# Tuning an antibody against a ribonuclease P protein

The target was the protein component of ribonuclease P from Ignavibacteriota: MLKTFGLSKAERIKSKLEFELVYNKGNTLYSNSRKLKAIFYIYTSENSSSKVAFAVFKKAGNAVWRNRVKRLLREIYRTNKYLILDSLKNKSILLVFSLNSVSQKTHPQIYINDLRVDMLNLMTKIGNEF

The starting binder was an antibody Fv: VH: QVQLQQSGPELVRPGVSVKISCKGSGHTFTKGYMHWVRQSHVKSLEWIGVIYLSDGDTNYNQRFKGKATMTVDKSSSTAYLELARLTSEDSAIYYCSRQAIIDYYQGAYWGQGTTLTVSS VL: DIMLTQSPLSLPVSLGDQASISCRSSQGLFSEFGPNQLEWYLQKPGQSPKLLIYKASNRASGVPDRFSGSGSGTDFILKISRVEAEDLGVYYCFQSEGPPSTFGGGTKLEIK

Backbone model:
Amino acid sequence: MLKTFGLSKAERIKSKLEFELVYNKGNTLYSNSRKLKAIFYIYTSENSSSKVAFAVFKKAGNAVWRNRVKRLLREIYRTNKYLILDSLKNKSILLVFSLNSVSQKTHPQIYINDLRVDMLNLMTKIGNEF
Amino acid sequence: QVQLQQSGPELVRPGVSVKISCKGSGHTFTKGYMHWVRQSHVKSLEWIGVIYLSDGDTNYNQRFKGKATMTVDKSSSTAYLELARLTSEDSAIYYCSRQAIIDYYQGAYWGQGTTLTVSS
Amino acid sequence: DIMLTQSPLSLPVSLGDQASISCRSSQGLFSEFGPNQLEWYLQKPGQSPKLLIYKASNRASGVPDRFSGSGSGTDFILKISRVEAEDLGVYYCFQSEGPPSTFGGGTKLEIK
């Protein structure tokens, strides 16, 4: 399978129903440092699919800071999503990534290397659950 | 069907250590989390901590740091709780409880409990 | 630590009665990932706890529909629409939102 680094509209959670499903039925994992967390819901469908969202809650920082975090998390995901998707087979996943212990207070200026190790750890853990 | 079999009751003197085992069945033992919980008459249910079974990563209730050590042996499908420098306050029933990530809503799996009595 | 206060401590009932058990949290249990991280367990005499309700309102697999959970934030309720003999025991609420995770003190459901 060729690695893909894109993140299409079809790979993004957009529907209120999909958000409600992952939040009500999904399961949460944390990175080992507890900096990051994800909630995900796995189901069987005729065609396997994956949809992702990046949620950074308002108490974590101002809008500029939060949007930068979302961009950084999205970049790490799109270039490493094989860590999850190669394990899916005939299943589908709804996936939301977020911060846990990281905020603008702890990281006033935030860079991709502040998040990369924990994001890879978290994505590897998610793939291991299949 | 997943079952958790804990080691038998322990009667020990103060000051020693004990190691409680929790053996799982089935090929998915290394998936998800194992929680450790104790139950006493005085404090009822207390959460000790959690271990991620795949990599052994732990998160302890601060009250039990230095008292409790959680480990996992994947080859034997067994999780362990070691309790150090025991006192009568550590007398309780100790439970392991598996939180499977994918099938959590189908029920939590608890061991039968291990009674620990610490007396002189 | 987040404290969970259950009431009543003891709830005597007749079989067939409706029962309600309250759990009040010292802090809001608002999950950033949606519904409250609040669970309900039943422990029968001589047995390990058994999960009844997760995320405040979802019944675990195999749990009869006479059990329902509700509430959010700081106030949570477990209801049993018609108590059966197999429902007797001690009920605990449990939160996993704030570290450390904590249990309520328990509510004993017993026959009058």
């Amino acid at each position: 399978m060729l690695k893909t680094f894109g993140l299409s509209k079809a790979e993004r959670i957009k529907s209120k129903l999909e958000f409600e499903l992952v939040y009500n039925k999904g399961n949460t994992l944390y990175s080992n440092s507890r900096k990051l967390k994800a909630i995900f819901y796995i189901y069987t469908s005729e065609n396997s699919s994956s949809k992702v969202a990046f949620a950074v809650f308002k108490k974590a920082g101002n809008a500029v800071w939060r949007n930068r975090v979302k961009r950084l998390l999205r970049e790490i995901y799109r270039t490493n999503k094989y860590l999850i998707l190669d394990s899916l087979k005939n299943k589908s996943i709804l996936l939301v990534f977020s911060l846990n212990s990281v905020s603008q207070k702890t990281h006033p200026q935030i860079y991709i290397n502040d998040l990369r190790v924990d994001m890879l750890n978290l994505m590897t853990k998610i793939g291991n659950e299949f | 069907q997943v079952q958790l079999q804990q080691s038998g009751p322990e009667l020990v003197r103060p000051g020693v250590s004990v190691k409680i085992s929790c053996k799982g069945s089935g090929h998915t033992f290394t998936k998800g989390y194992m929680h450790w919980v104790r139950q006493s008459h005085v404090k009822s249910l207390e959460w000790i901590g959690v271990i991620y079974l795949s990599d052994g990563d732990t998160n302890y209730n601060q009250r039990f740091k230095g008292k409790a050590t959680m480990t996992v042996d994947k080859s034997s499908s067994t999780a362990y709780l070691e309790l150090a420098r025991l006192t009568s306050e550590d007398s309780a029933i100790y439970y392991c409880s598996r939180q499977a990530i994918i099938d959590y809503y189908q029920g939590a799996y608890w061991g039968q409990g291990t009674t620990l009595t610490v007396s002189s | 630590d987040i404290m969970l206060t259950q009431s009543p401590l003891s709830l005597p009932v007749s079989l067939g009665d409706q029962a309600s058990i309250s759990c009040r949290s010292s802090q809001g249990l608002f999950s950033e990932f949606g519904p409250n991280q609040l669970e309900w367990y039943l422990q029968k005499p001589g047995q390990s706890p058994k999960l009844l309700i997760y995320k405040a309102s979802n019944r675990a697999s195999g749990v009869p529909d006479r059990f329902s959970g509700s509430g959010s934030g700081t106030d949570f309720i477990l209801k049993i629409s018609r108590v059966e003999a197999e429902d007797l025991g001690v009920y605990y609420c449990f939160q996993s939102e704030g570290p450390p995770s904590t249990f309520g003190g328990g509510t004993k459901l017993e026959i009058k």

Antibody residues carry H: or L: for the heavy or light chain, target residues have no prefix, and numbering is sequential along each chain. All structures and binding effects here were predicted rather than measured.

The site spanned several strands and nearby helices and loops. The heavy chain met Asn27, Leu29, Asn32, Arg34 and the target's C-terminal stretch, Lys125 to Phe130. The light chain covered a largely hydrophobic patch around Tyr23, Ile39 and Val96. Each variant was compared with its parent sequence, the best design up to that point.

## 1. H:Y33S + L:F33Q

This pair ranked far worse. H:Tyr33 in CDR-H1 had rested against Leu29, while L:Phe33 in CDR-L1 had covered the hydrophobic patch. The variant could not be placed reliably on the target. Losing nonpolar surface probably mattered, although neither mutation was tested alone.

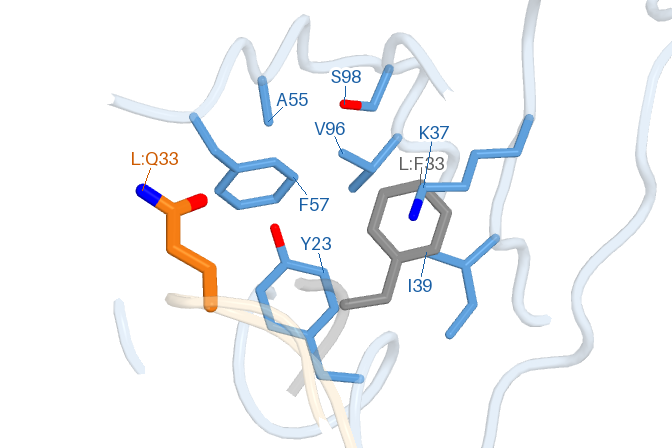
L:F33Q laid onto the parent's pose, with the old side chain gray, the new one orange and target residues including Tyr23, Ile39 and Val96 blue. These views use one predicted model apiece and draw its polar contacts as dashes; some don't hold up in repeat predictions, and the text doesn't count them.

## 2. L:N58Q

Computed binding was essentially unchanged by L:N58Q. In CDR-L2, asparagine had hydrogen-bonded to Lys25, whereas the longer glutamine only grazed Asn24 and Lys25. That bond apparently contributed little.

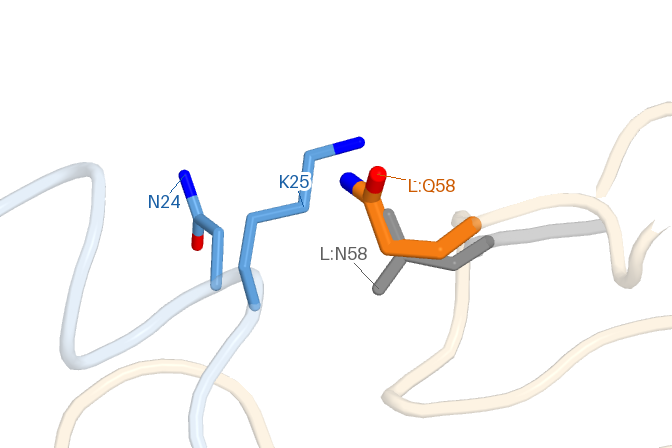
L:N58Q beside target Asn24 and Lys25.

## 3. H:D55E

H:D55E was computed to be unfavorable. This CDR-H2 residue exchanged a hydrogen bond to Asn32 for packing against Lys125, and nearby H:Asp57 lost its salt bridge to Arg34. Although the charge was preserved, the extra length may have disturbed that neighboring pair.

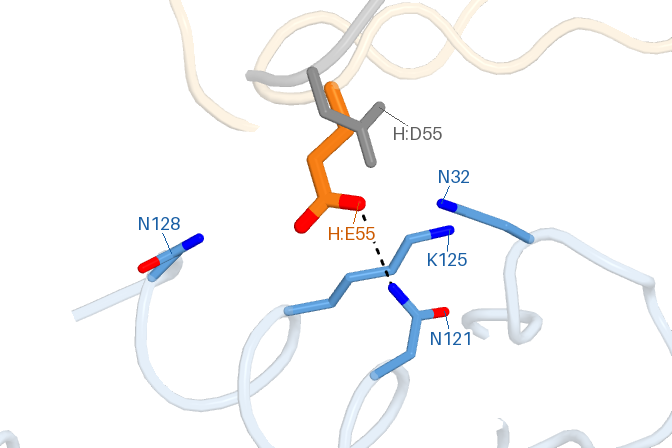
H:D55E with target Asn32, Asn121, Lys125 and Asn128.

## 4. H:G32I

H:G32I underperformed in silico. The glycine backbone in CDR-H1 had hydrogen-bonded to Glu129, but isoleucine found no lasting contact, and H:Lys31 lost interactions with Asn128 and Glu129. A bulky, branched residue probably suited this loop's shape less well than glycine.

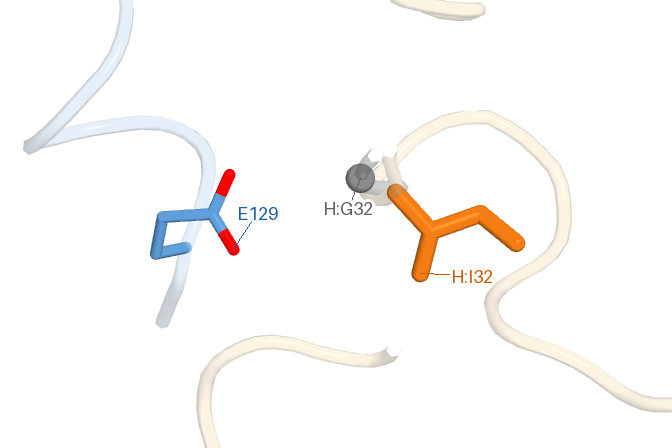
H:G32I next to target Glu129.

## 5. H:I101Y

Computed binding went up sharply with H:I101Y, and this variant became the parent sequence. The CDR-H3 isoleucine had packed against Asn27, Phe40 and Glu129, with a backbone hydrogen bond to Asn27. Tyrosine only brushed Asn27 and Glu129 in this model.

Elsewhere, H:Tyr33 gained a hydrogen bond to the Tyr30 backbone and L:Phe30 met Phe57, while bonds from H:Lys31, H:Asp55 and L:Asn58 disappeared. Tyrosine's own contacts did not explain the gain. Removing isoleucine may have let the surrounding loops settle better.

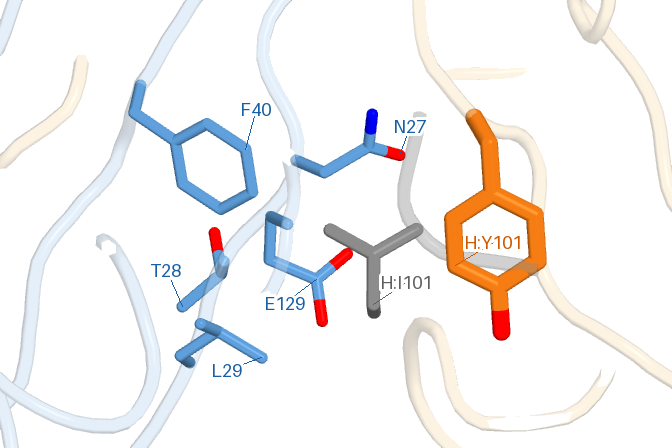
H:I101Y among target Asn27, Leu29, Phe40 and Glu129.

## 6. H:S54G + H:Y104N

Together, these mutations ranked better, and both were carried forward. Glycine gave up the serine's hydrogen bond to Asn128, but its CDR-H2 neighbor H:Tyr52 gained one to the same residue, perhaps because it had more room. Position H:104 in CDR-H3 made no stable contact before or after. Either mutation could have supplied the benefit.

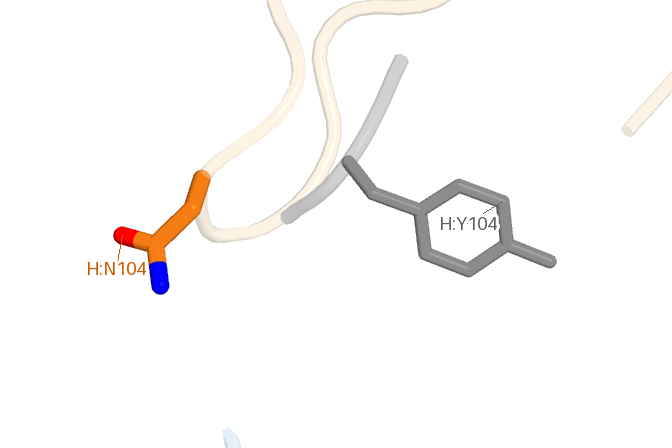
H:Y104N, with the old binder laid onto the new pose and no target residue close enough to draw.

## 7. H:K31E + H:Y101T

This combination was expected to hurt badly. In the parent sequence, H:Lys31 hydrogen-bonded to the backbone of Glu129 and Phe130, while H:Tyr101 lay against Asn27 and bonded to it through its own backbone. The variant had no dependable pose. Glutamate may have been repelled by Glu129, and threonine restored isoleucine-like branching at H:101, but their effects could not be separated.

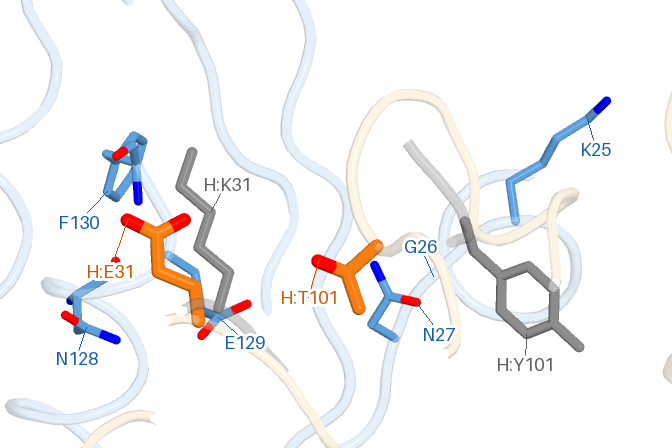
H:K31E + H:Y101T laid onto the parent's pose, near target Asn27, Glu129 and Phe130.

## 8. H:T30S

H:T30S ranked level with the parent sequence. Both residues bonded to Asn128 through the CDR-H1 backbone, an interaction that did not need threonine's methyl group. H:Tyr101 lost its backbone bond to Asn27 without evident cost.

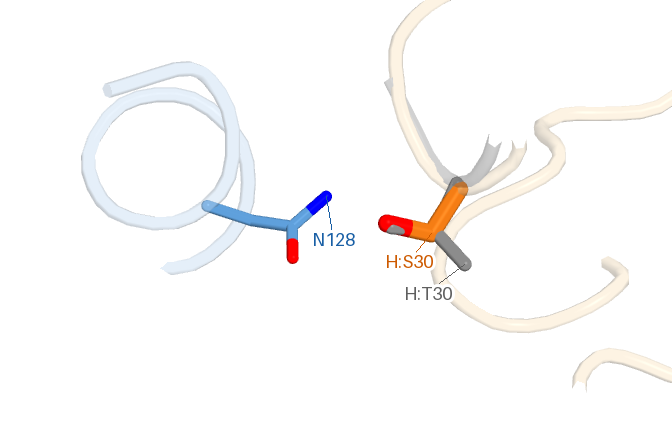
H:T30S beside target Asn128.

## 9. H:K31F

With H:K31F, computed binding went down. Phenylalanine lay against Asn128 and Glu129, but its ring could not replace lysine's hydrogen bonds to the target backbone. The flanking H:Thr30 and H:Gly32 lost their backbone bonds too. New contacts elsewhere apparently did not make up for this polar network.

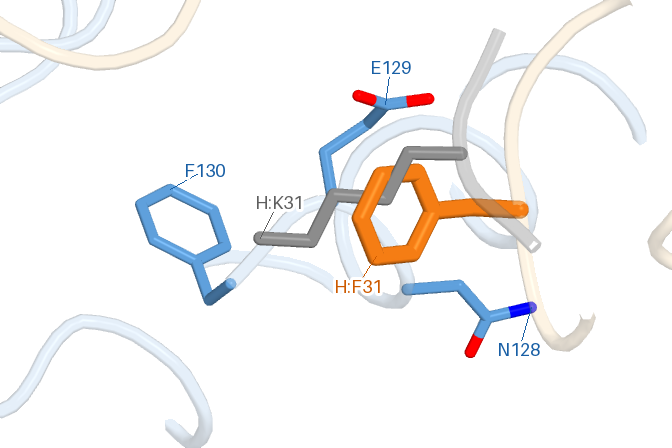
H:K31F with target Asn128, Glu129 and Phe130.

## 10. H:Q106L + L:F33N

The double mutation ranked worse. Leucine in CDR-H3 lost the glutamine's contact with Lys25. At L:33, a small polar asparagine only skimmed Tyr23, Val96 and Ser98, where phenylalanine had packed broadly, and adjacent L:Glu32 lost its bonds to Lys37 and Ser98. Uncovering the hydrophobic patch was a plausible cause, though it was not isolated.

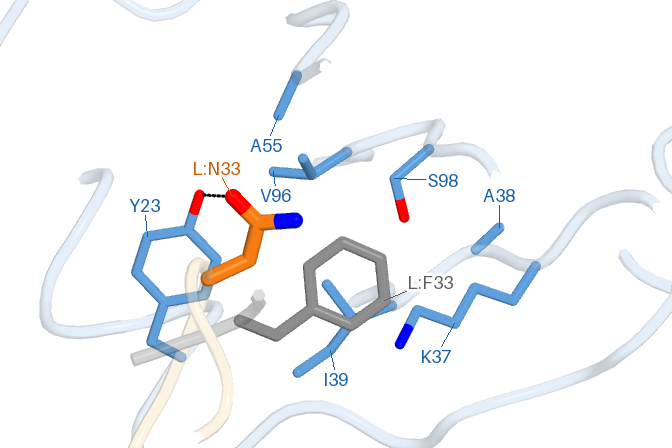
L:F33N facing target Tyr23, Ile39, Val96 and Ser98.

## 11. H:Y101N

H:Y101N was computed to be neutral. Asparagine still packed against Asn27, although the backbone hydrogen bond was gone. The aromatic ring therefore seemed dispensable, supporting the idea that the gain in variant 5 came from removing isoleucine. The parent sequence kept tyrosine.

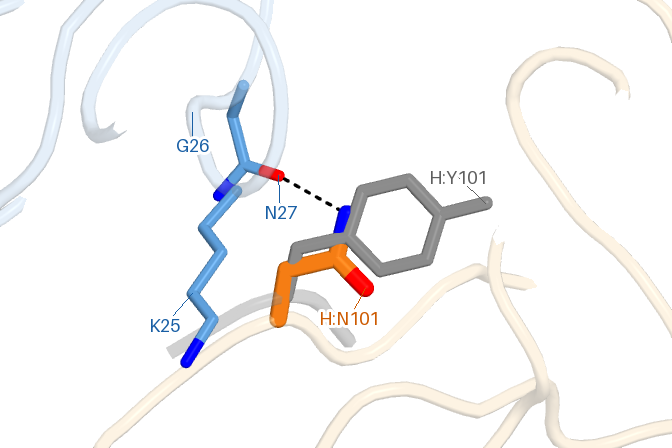
H:Y101N alongside target Lys25, Gly26 and Asn27.

## 12. H:Y52P + H:D57N

Computed binding went down steeply for this CDR-H2 pair. H:Tyr52 had packed against Leu29, Lys125 and Glu129 and hydrogen-bonded to Asn128, Glu129 and the Lys125 backbone. Proline kept none of this. At H:57, neutral asparagine contacted Asn32 and Ser33 but lacked aspartate's salt bridges to Arg34 and Lys125. The antibody also shifted on the target, plausibly because aromatic packing and charge pairing vanished together.

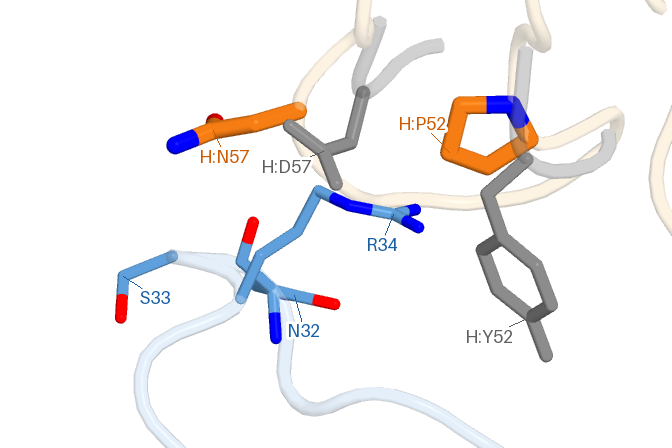
H:Y52P + H:D57N, with the old binder laid onto the new pose and target Asn32, Ser33 and Arg34 drawn.

## 13. H:K31A + L:F30W

This variant underperformed in silico. Alanine touched Asn128 and Glu129 but, like phenylalanine before it, lost lysine's hydrogen bonds. In CDR-L1, the larger tryptophan did not maintain the contact between L:Phe30 and Phe57. Bonds from H:Thr30 and H:Tyr52 to Asn128 also disappeared, so the cost may have been shared.

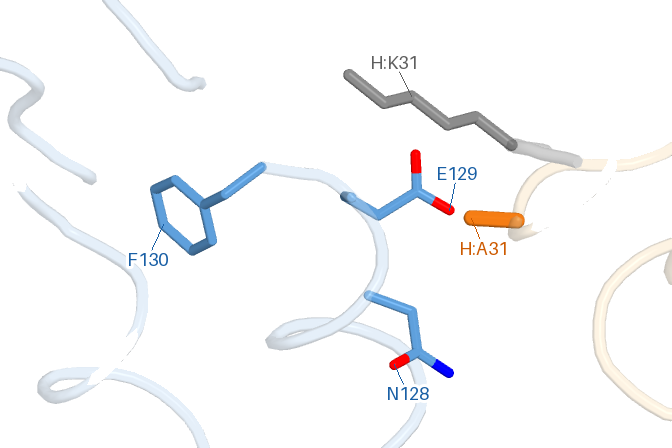
H:K31A near target Asn128, Glu129 and Phe130.

## 14. H:D103W + L:E32Q

These mutations were expected neither to help nor to hurt overall. Tryptophan in CDR-H3 packed against Ile42 and Lys91, where aspartate had made only glancing contacts. Glutamine in CDR-L1 lost the salt bridge to Lys37, but kept the packing and the bond to Ser98 and added one to the Leu99 backbone. Gains and losses may have canceled, or each may have been small.

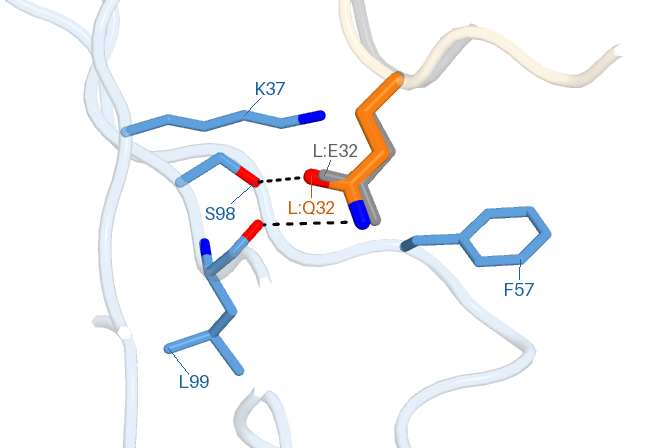
L:E32Q among target Lys37, Phe57, Ser98 and Leu99.

## 15. H:N59Q

The ranking hardly moved with H:N59Q. This CDR-H2 position went from packing against Arg34 to scarcely reaching it. Meanwhile, L:Glu32 traded its Lys37 salt bridge for a bond to the Phe57 backbone, again suggesting that this bridge was replaceable.

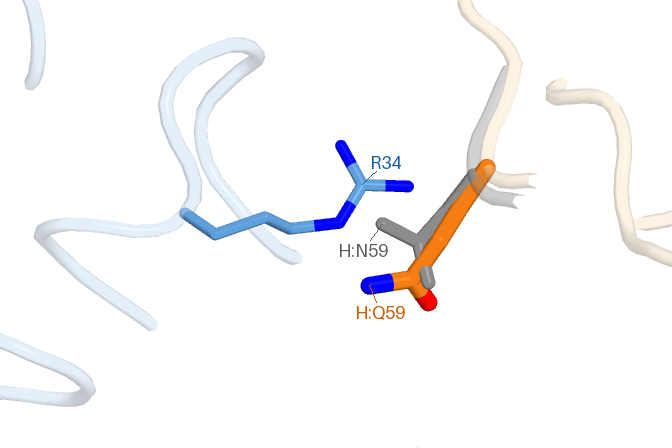
H:N59Q beside target Arg34.

## 16. H:D57S + L:S31G

This pair was computed to be unfavorable. Serine at H:57 hydrogen-bonded to Asn32 but gave up the salt bridges to Arg34 and Lys125. Position L:31 had no persistent contact either way, though glycine could have loosened CDR-L1, and contacts with Tyr23, Asn24 and Lys25 were lost. The result fit a role for the H:Asp57 charge without isolating it.

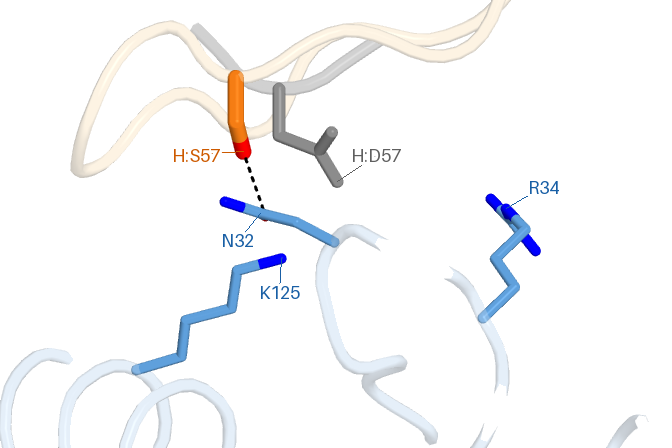
H:D57S with target Asn32, Arg34 and Lys125.

## The resulting design

The best design was variant 6, which carried H:S54G + H:I101Y + H:Y104N and ranked far better than the start, with a confidently predicted interface.

Its sequence was: VH: QVQLQQSGPELVRPGVSVKISCKGSGHTFTKGYMHWVRQSHVKSLEWIGVIYLGDGDTNYNQRFKGKATMTVDKSSSTAYLELARLTSEDSAIYYCSRQAYIDNYQGAYWGQGTTLTVSS VL: DIMLTQSPLSLPVSLGDQASISCRSSQGLFSEFGPNQLEWYLQKPGQSPKLLIYKASNRASGVPDRFSGSGSGTDFILKISRVEAEDLGVYYCFQSEGPPSTFGGGTKLEIK

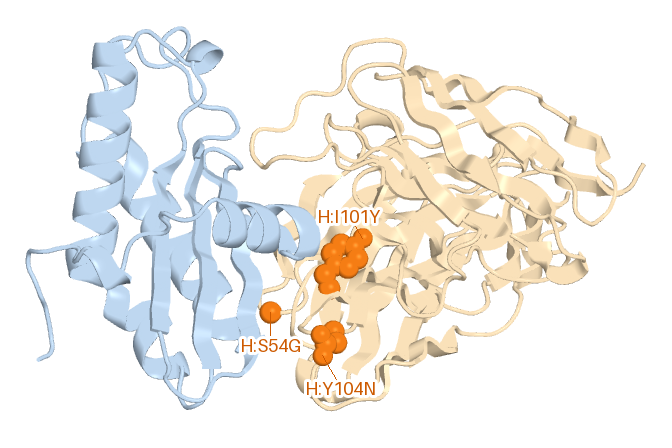
The whole final complex, with the target pale blue, the binder pale orange and side chains that differ from the start as orange spheres.

## What this target wants from a binder

The predictions favored aromatic residues on the target's nonpolar surfaces: L:Phe33 over Tyr23, Ile39 and Val96, L:Phe30 against Phe57, and H:Tyr33 and H:Tyr52 around Leu29, where the tyrosines also made hydrogen bonds. Every variant replacing one of these ranked worse, although each carried a second mutation.

At the target's C-terminal end, the models preferred a positively charged hydrogen-bond donor, H:Lys31, followed by the compact H:Gly32. Between Arg34 and Lys125 they favored the negative H:Asp57, with aspartate rather than glutamate at nearby H:55. The salt bridge from L:Glu32 seemed less important.

The largest computed gain came at H:101, where tyrosine outperformed isoleucine and asparagine did about as well as tyrosine. H:Gly54 and H:Asn104 were favorable as a pair. The predictions argued against isoleucine at H:101, bulk at H:32, nonpolar residues at H:31, and giving up the aromatic contacts or the charge at H:57.